Target, a polymerase nucleotidyl transferase domain-containing protein from Bacteroidota: MIDLIKNNTEALASICVEHYVKSLHLFGSAAKGDFNPKKSDLDFVVEFNDAIDPIDYADNFFSLLDALKQLFQKEVDLLSFRALRNQVIISEFNNTKVQLYAA

Starting minibinder: MEFVDLAMEVVSGSSGLPEHVRRQLRFFLRDAEFEAEELREQGMDDLVKRLAEIIYKKTGERIKEYDDPAYEELKRIYEEYKKQ

In silico complex, binder last:
Amino acid sequence: MIDLIKNNTEALASICVEHYVKSLHLFGSAAKGDFNPKKSDLDFVVEFNDAIDPIDYADNFFSLLDALKQLFQKEVDLLSFRALRNQVIISEFNNTKVQLYAA
Amino acid sequence: MEFVDLAMEVVSGSSGLPEHVRRQLRFFLRDAEFEAEELREQGMDDLVKRLAEIIYKKTGERIKEYDDPAYEELKRIYEEYKKQ
Repeated sequence: MIDLIKNNTEALASICVEHYVKSLHLFGSAAKGDFNPKKSDLDFVVEFNDAIDPIDYADNFFSLLDALKQLFQKEVDLLSFRALRNQVIISEFNNTKVQLYAA
Repeated sequence: MEFVDLAMEVVSGSSGLPEHVRRQLRFFLRDAEFEAEELREQGMDDLVKRLAEIIYKKTGERIKEYDDPAYEELKRIYEEYKKQ
């Protein structure tokens, strides 16, 4: 997993800038090194810059999701940090998170 | 009943969408619910309706990629929502 991220660092940063990303974290099995390429969903938590207009939110969310899928050629689960409510997911995020981008 | 809640029900009940698509839409709709609640709490009902239209279009575009009958259900509930 680390090599896939390291090979795409500049492209990832450009995508994050274009999509108003304040921070992006990988979490879950891919972050722990348990990644199986055949089972491979990538799980990200994103924090958006507060400046994004609520009306632009939906376009921005799906554009970011699609850009990440294209960049890594994998299925992607994209979660917003503010929308995390499930304590099991929150615990997994806090225990496994790897910061990939910070503005 | 808010449009985002109705859309969540349609997506969650779909049988024809691949699981990863259904999951992506559910995460998107969960976050969009926060946007709608925030606008409503501020009394911005016109923007809530505009957000609902955007949610309908983006969710619908994703569903249409798979020719799933959930698109017609989403369209039906959005047309009813607009009349309010």

All structures and effects on binding described here came from computation, not from measurement.

## Mutant 1: E35Y and K58Q

These swaps were predicted to boost binding greatly over the starting design. Binder E35 had formed a salt bridge with target R82; Y35 instead packed against R82 and Y57, while binder E38 took up the bridge. Q58 replaced a salt bridge to target D59 with a hydrogen bond and added packing on target A58. Both polar partners thus stayed engaged, which may have let the new packing pay off. This mutant became the parent.

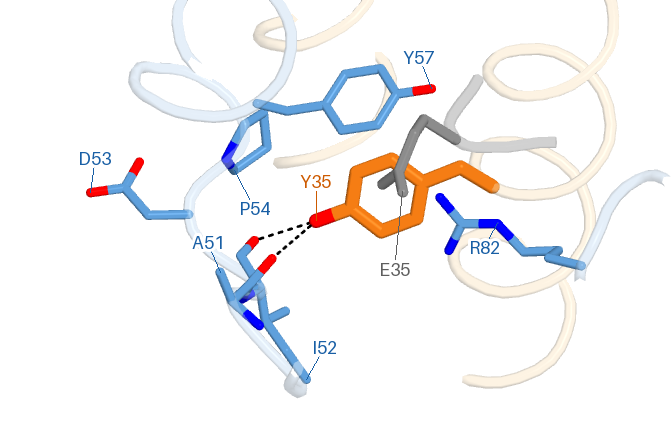
E35Y near target P54, Y57 and R82, with the old side chain gray, the new one orange and target residues blue. The close-ups each come from a single predicted structure, whose polar contacts are dashed; the text goes by what most predictions agree on, which may be fewer bonds.

## Mutant 2: Y35R and L51Y

The pair was inferior to the parent by the score. R35 still lay against target Y57 but brought a positive charge close to target R82, a likely source of repulsion. Y51 added contact with target P54, while binder A32 lost its hold on Y57. Neither swap was kept.

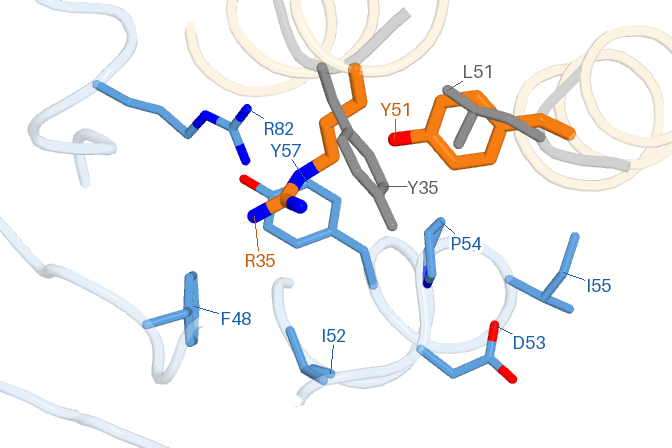
Y35R and L51Y near target P54, Y57 and R82.

## Mutant 3: H20F and R50K

Predicted binding diminished with these swaps. F20, like the histidine before it, only grazed target E75, and K50 packed more closely on target I55. Binder R23 and F27 lost packing on target D77. An acidic patch offers phenylalanine little, but these small shifts gave no clear explanation. The parent was retained.

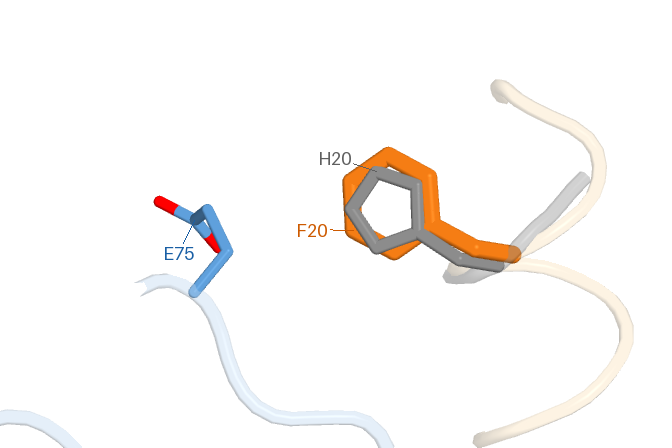
H20F near target E75, with the old binder laid onto the new pose.

## Mutant 4: R23D and Q24A

This combination was predicted to destabilize the complex severely, and no reliable binding mode emerged. In the parent, R23 formed a salt bridge with target D77 and Q24 packed on target L65. Aspartate would face a like charge and alanine would offer less surface, so either could have been responsible. Both were discarded.

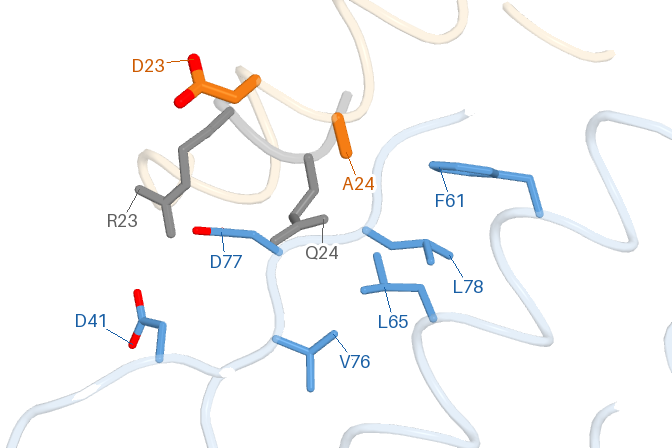
R23D and Q24A near target L65, D77 and L78.

## Mutant 5: F27T and L47A

By the score, this mutant was superior and replaced the parent. F27 had packed on target D77 and L79. The smaller T27 kept the L79 contact and hydrogen-bonded to the backbone of target S80, suggesting that a small polar residue suited this strand. A47 gave up the leucine's packing on target P54 and only brushed target I55.

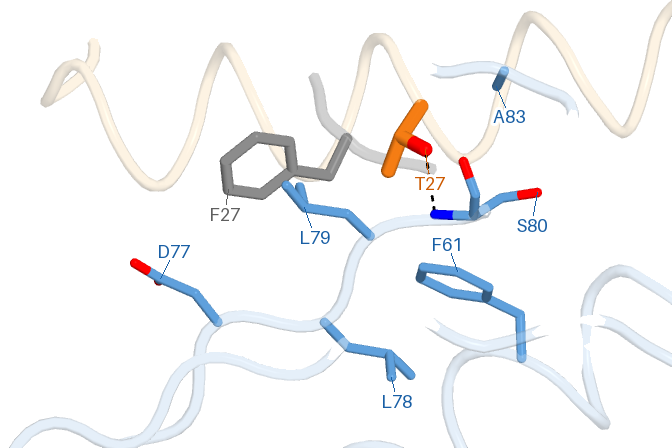
F27T near target D77, L79 and S80.

## Mutant 6: H20N and D31E

The two swaps were predicted to stabilize the complex and were carried forward. Whereas H20 had scarcely reached target D77, N20 packed against it and formed a hydrogen bond. E31 preserved the aspartate's contacts with target Y57 and S80 and its salt bridge to target R82, and the longer side chain also packed on R82. Either gain could have contributed.

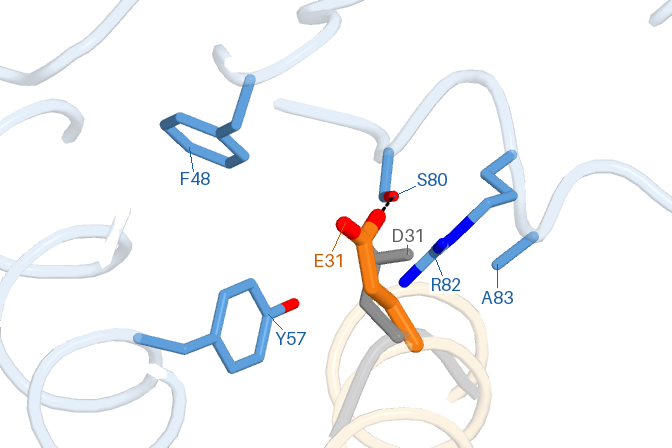
D31E near target Y57, S80 and R82.

## Mutant 7: E31A and F34L

A steep drop in predicted binding followed, leaving the binder without a dependable placement. Alanine could supply neither the hydrogen bond to target S80 nor the salt bridge to target R82 that E31 had made. That loss was a plausible cause, although F34, which packed on R82, changed too. The parent stood.

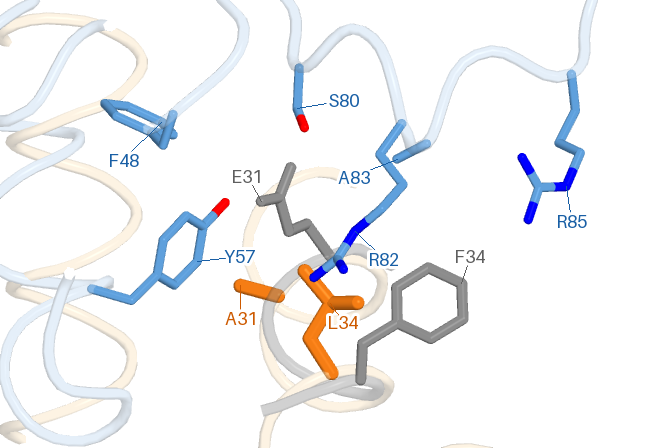
E31A and F34L near target Y57, S80 and R82, with the mutant laid onto the parent's pose.

## Mutant 8: R23V and A32M

This mutant was far inferior by the score and was dropped. R23 had paired with target D77 and packed on target L79 and I89, whereas the short V23 hardly reached L79. M32 contacted target Y57 as alanine had, but binder T27 lost its hydrogen bond to the S80 backbone. Poor reach at 23 or added bulk at 32 may have loosened the fit.

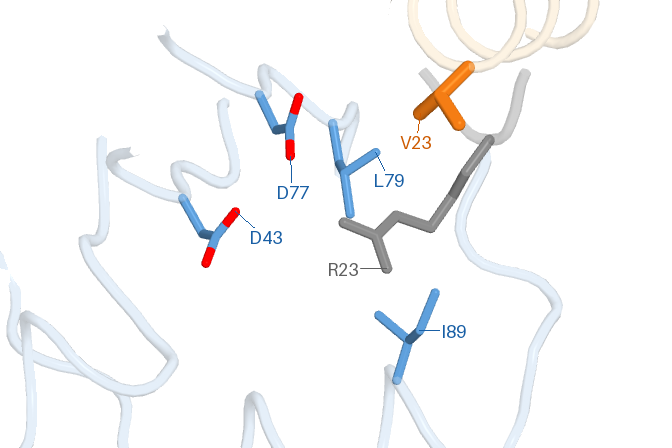
R23V near target D77, L79 and I89.

## Mutant 9: R23L and Q24M

Together these were predicted to destabilize the complex sharply, and the model could not place the binder with confidence. Leucine removed the charge that had paired with target D77. Q24 had packed on target F61, L65 and L78 and hydrogen-bonded to the L78 backbone, a bond methionine was ill equipped to replace. The swaps were not adopted.

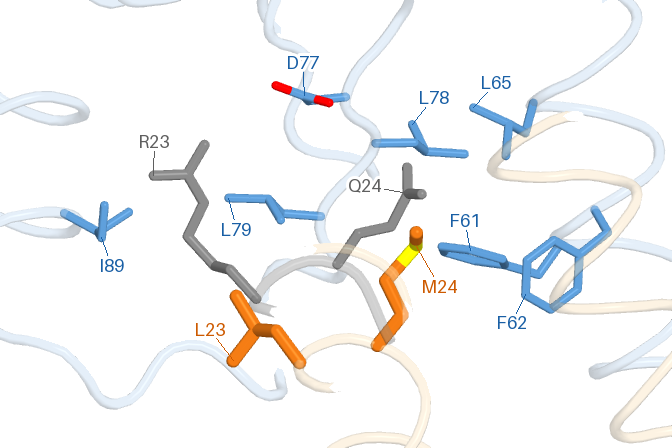
R23L and Q24M near target F61, D77, L78 and L79, with the mutant laid onto the parent's pose.

## Mutant 10: R23M and E31Y

The score rated this pair far inferior, with no trustworthy pose. M23 could not form the salt bridge to target D77, and Y31 put a large neutral ring where glutamate had engaged target S80 and R82. The result was consistent with a need for an acid at 31, without isolating it. The parent remained.

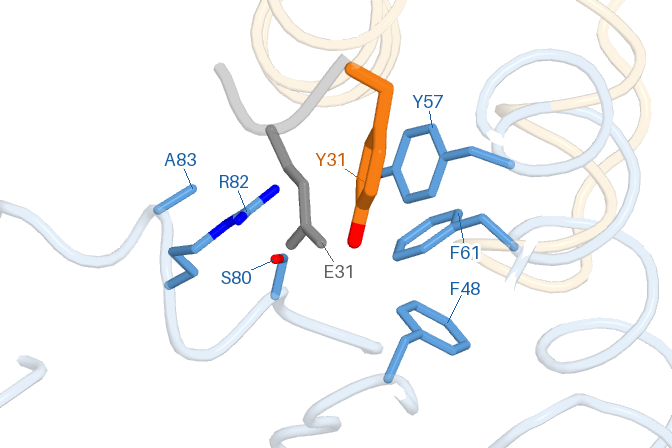
E31Y near target Y57, S80 and R82, with the mutant laid onto the parent's pose.

## Mutant 11: E31F and A32R

These swaps were predicted to diminish binding drastically and were rejected. The binder's position was unresolved. F31 lacked the glutamate's polar groups for target S80 and R82, and R32 introduced a long, charged side chain where alanine had sat against target Y57.

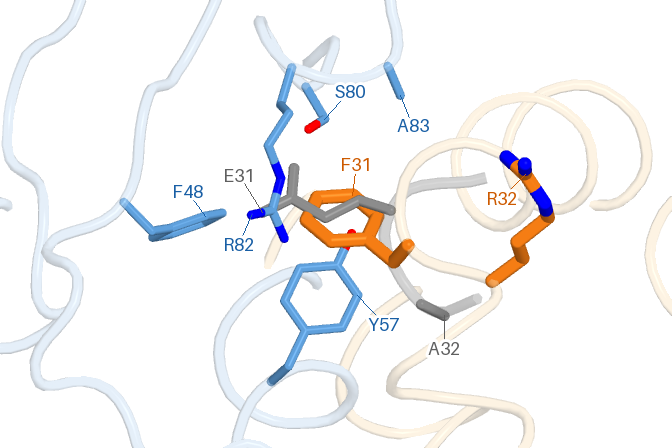
E31F and A32R near target Y57, S80 and R82, with the mutant laid onto the parent's pose.

## Mutant 12: E31D and Q58M

The complex was predicted to be much less stable, so the parent was kept. D31 retained the hydrogen bond to target S80 and the salt bridge to target R82 but no longer packed on R82. M58 packed on target D59 and F62 without the glutamine's hydrogen bond to D59. These modest losses did not fully account for so large a decline.

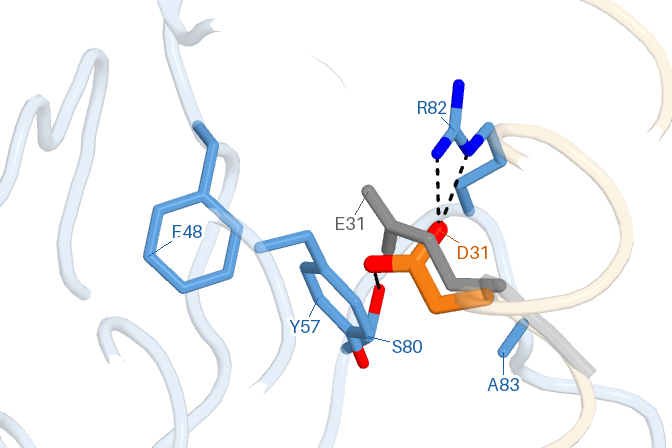
E31D near target Y57, S80 and R82.

## Mutant 13: F28K and L51K

Predicted binding was greatly diminished, and no credible pose was found. Binder F28 had nestled among target Y57, A58, F61 and F62, whereas L51 made only marginal contact. Placing a charge in that hydrophobic patch was probably the costlier change, though K51 might also have disturbed the binder's fold. Both were set aside.

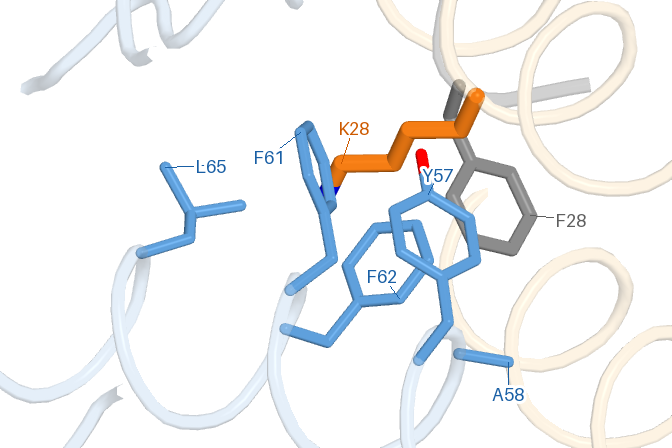
F28K near target Y57, A58, F61 and F62, with the mutant laid onto the parent's pose.

## Mutant 14: R23K and Y35M

This pair proved inferior by the score and was not retained. Despite its positive charge, K23 barely met target D77 and lacked the arginine's packing on target L79 and I89. M35 kept contact with target P54 and Y57 but lost I52. Reduced coverage at both sites may explain the decline.

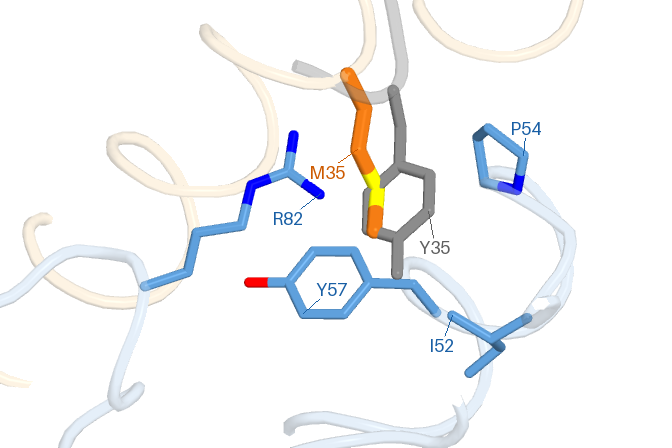
Y35M near target I52, P54 and Y57.

## Mutant 15: R23L, F34I and R62Q

The three swaps were predicted to boost binding and gave a new parent. L23 gave up the salt bridge to target D77 but still packed on target L79 and I89. I34 maintained contact with target R82, and Q62 stayed on target F62 while losing a salt bridge to target D66. No new contact explained the gain. Still, the bridge at 23 was evidently dispensable here, which pointed to Q24M as the likelier problem in mutant 9.

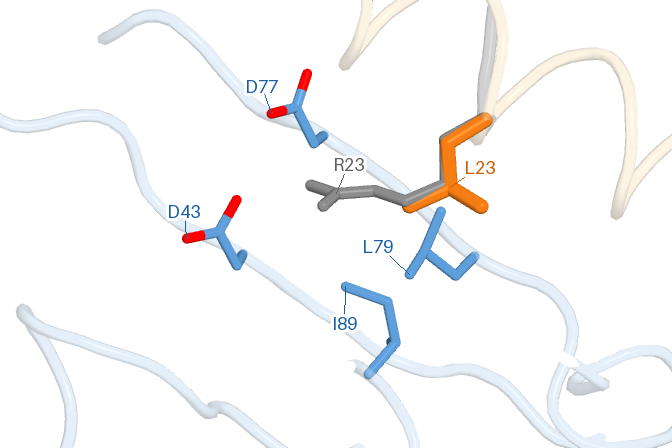
R23L near target D77, L79 and I89.

## Mutant 16: R30D and I54S

This mutant was predicted to stabilize the complex and became the parent. R30 had hydrogen-bonded to the backbone of target A83 but sat close to the like-charged target R85. D30 formed a salt bridge with R85 instead, plausibly turning repulsion into attraction. S54 largely relinquished the isoleucine's packing on target A58 and D59, while binder Q58 gained contact with A58.

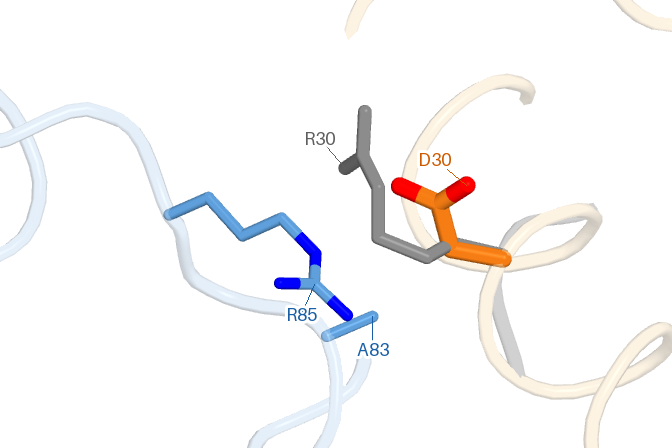
R30D near target A83 and R85.

## Mutant 17: F28I and I55V

The swaps were predicted to diminish binding substantially and were discarded. I28 still touched target Y57, F61 and F62 but lost A58, and binder N20 no longer bonded to target D77. V55, like the isoleucine it replaced, only skimmed A58. The smaller residue at 28 probably filled the aromatic patch less well.

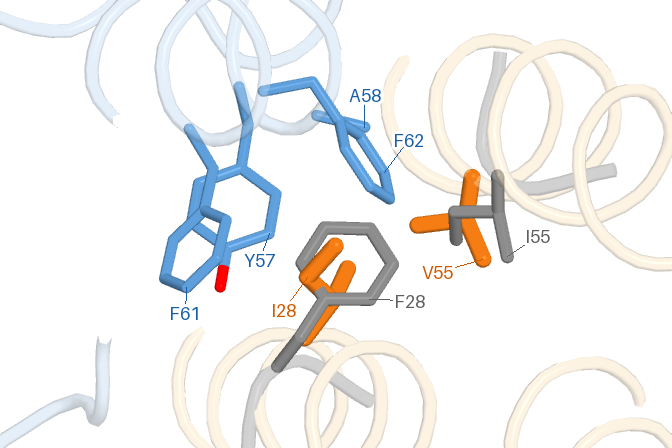
F28I and I55V near target Y57, A58, F61 and F62.

## Mutant 18: L25A and A32R

By the score this pair was far inferior, and its binding mode was uncertain. L25 had made only slight contact with target F62, though it may have supported the binder's fold. R32 may have crowded target Y57, against which alanine had packed. The parent was unchanged.

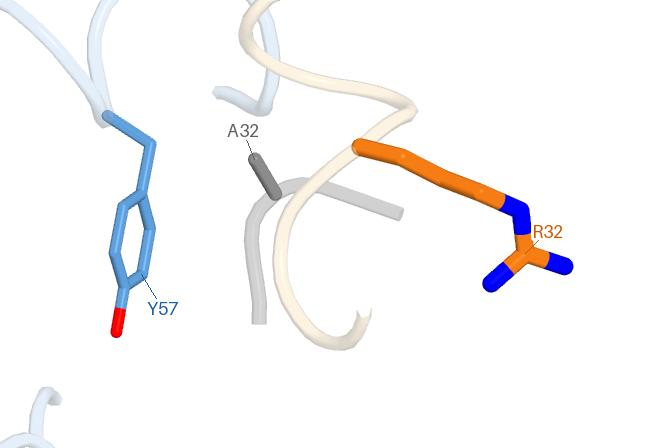
A32R near target Y57.

## Final design and target preferences

Mutant 16 was the best design overall, far superior to the start by the score and with a confidently predicted interface. It carried H20N, R23L, F27T, R30D, D31E, F34I, E35Y, L47A, I54S, K58Q and R62Q.

Final sequence: MEFVDLAMEVVSGSSGLPENVRLQLRTFLDEAEIYAEELREQGMDDAVKRLAESIYKQTGEQIKEYDDPAYEELKRIYEEYKKQ

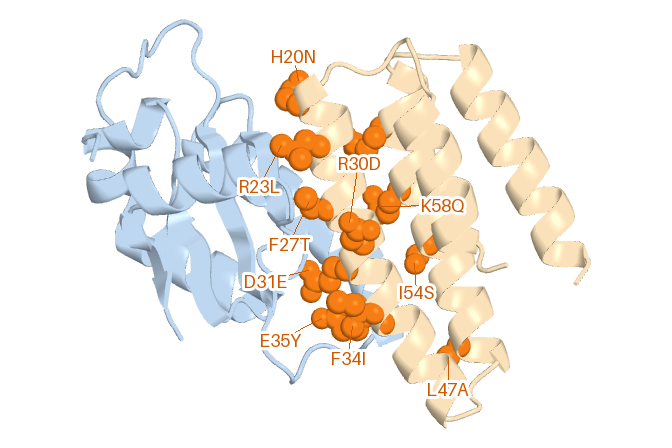
The final complex, with the target pale blue, the binder pale orange and side chains that differ from the start as orange spheres.

Because swaps were always combined, preferences at single positions remained inferences. The predictions favored an interface carried mainly by the binder's second helix, with phenylalanine at 28 in the patch formed by target Y57, A58, F61 and F62, and tyrosine at 35 across target I52, P54 and Y57. They favored acids facing the target's arginines: glutamate at 31 for R82 and S80, and aspartate at 30 for R85.

Neutral hydrogen-bonding residues were preferred elsewhere, with binder N20 meeting target D77, Q24 and T27 meeting the backbone of target L78 and S80, and Q58 meeting target D59. Position 23 appeared to need enough reach to cover target L79 and I89, as leucine and arginine did. The predictions argued against losing the acid at 31 or the amide at 24, shrinking or charging 28, enlarging the alanine at 32, and placing like charges beside target D77, R82 or R85.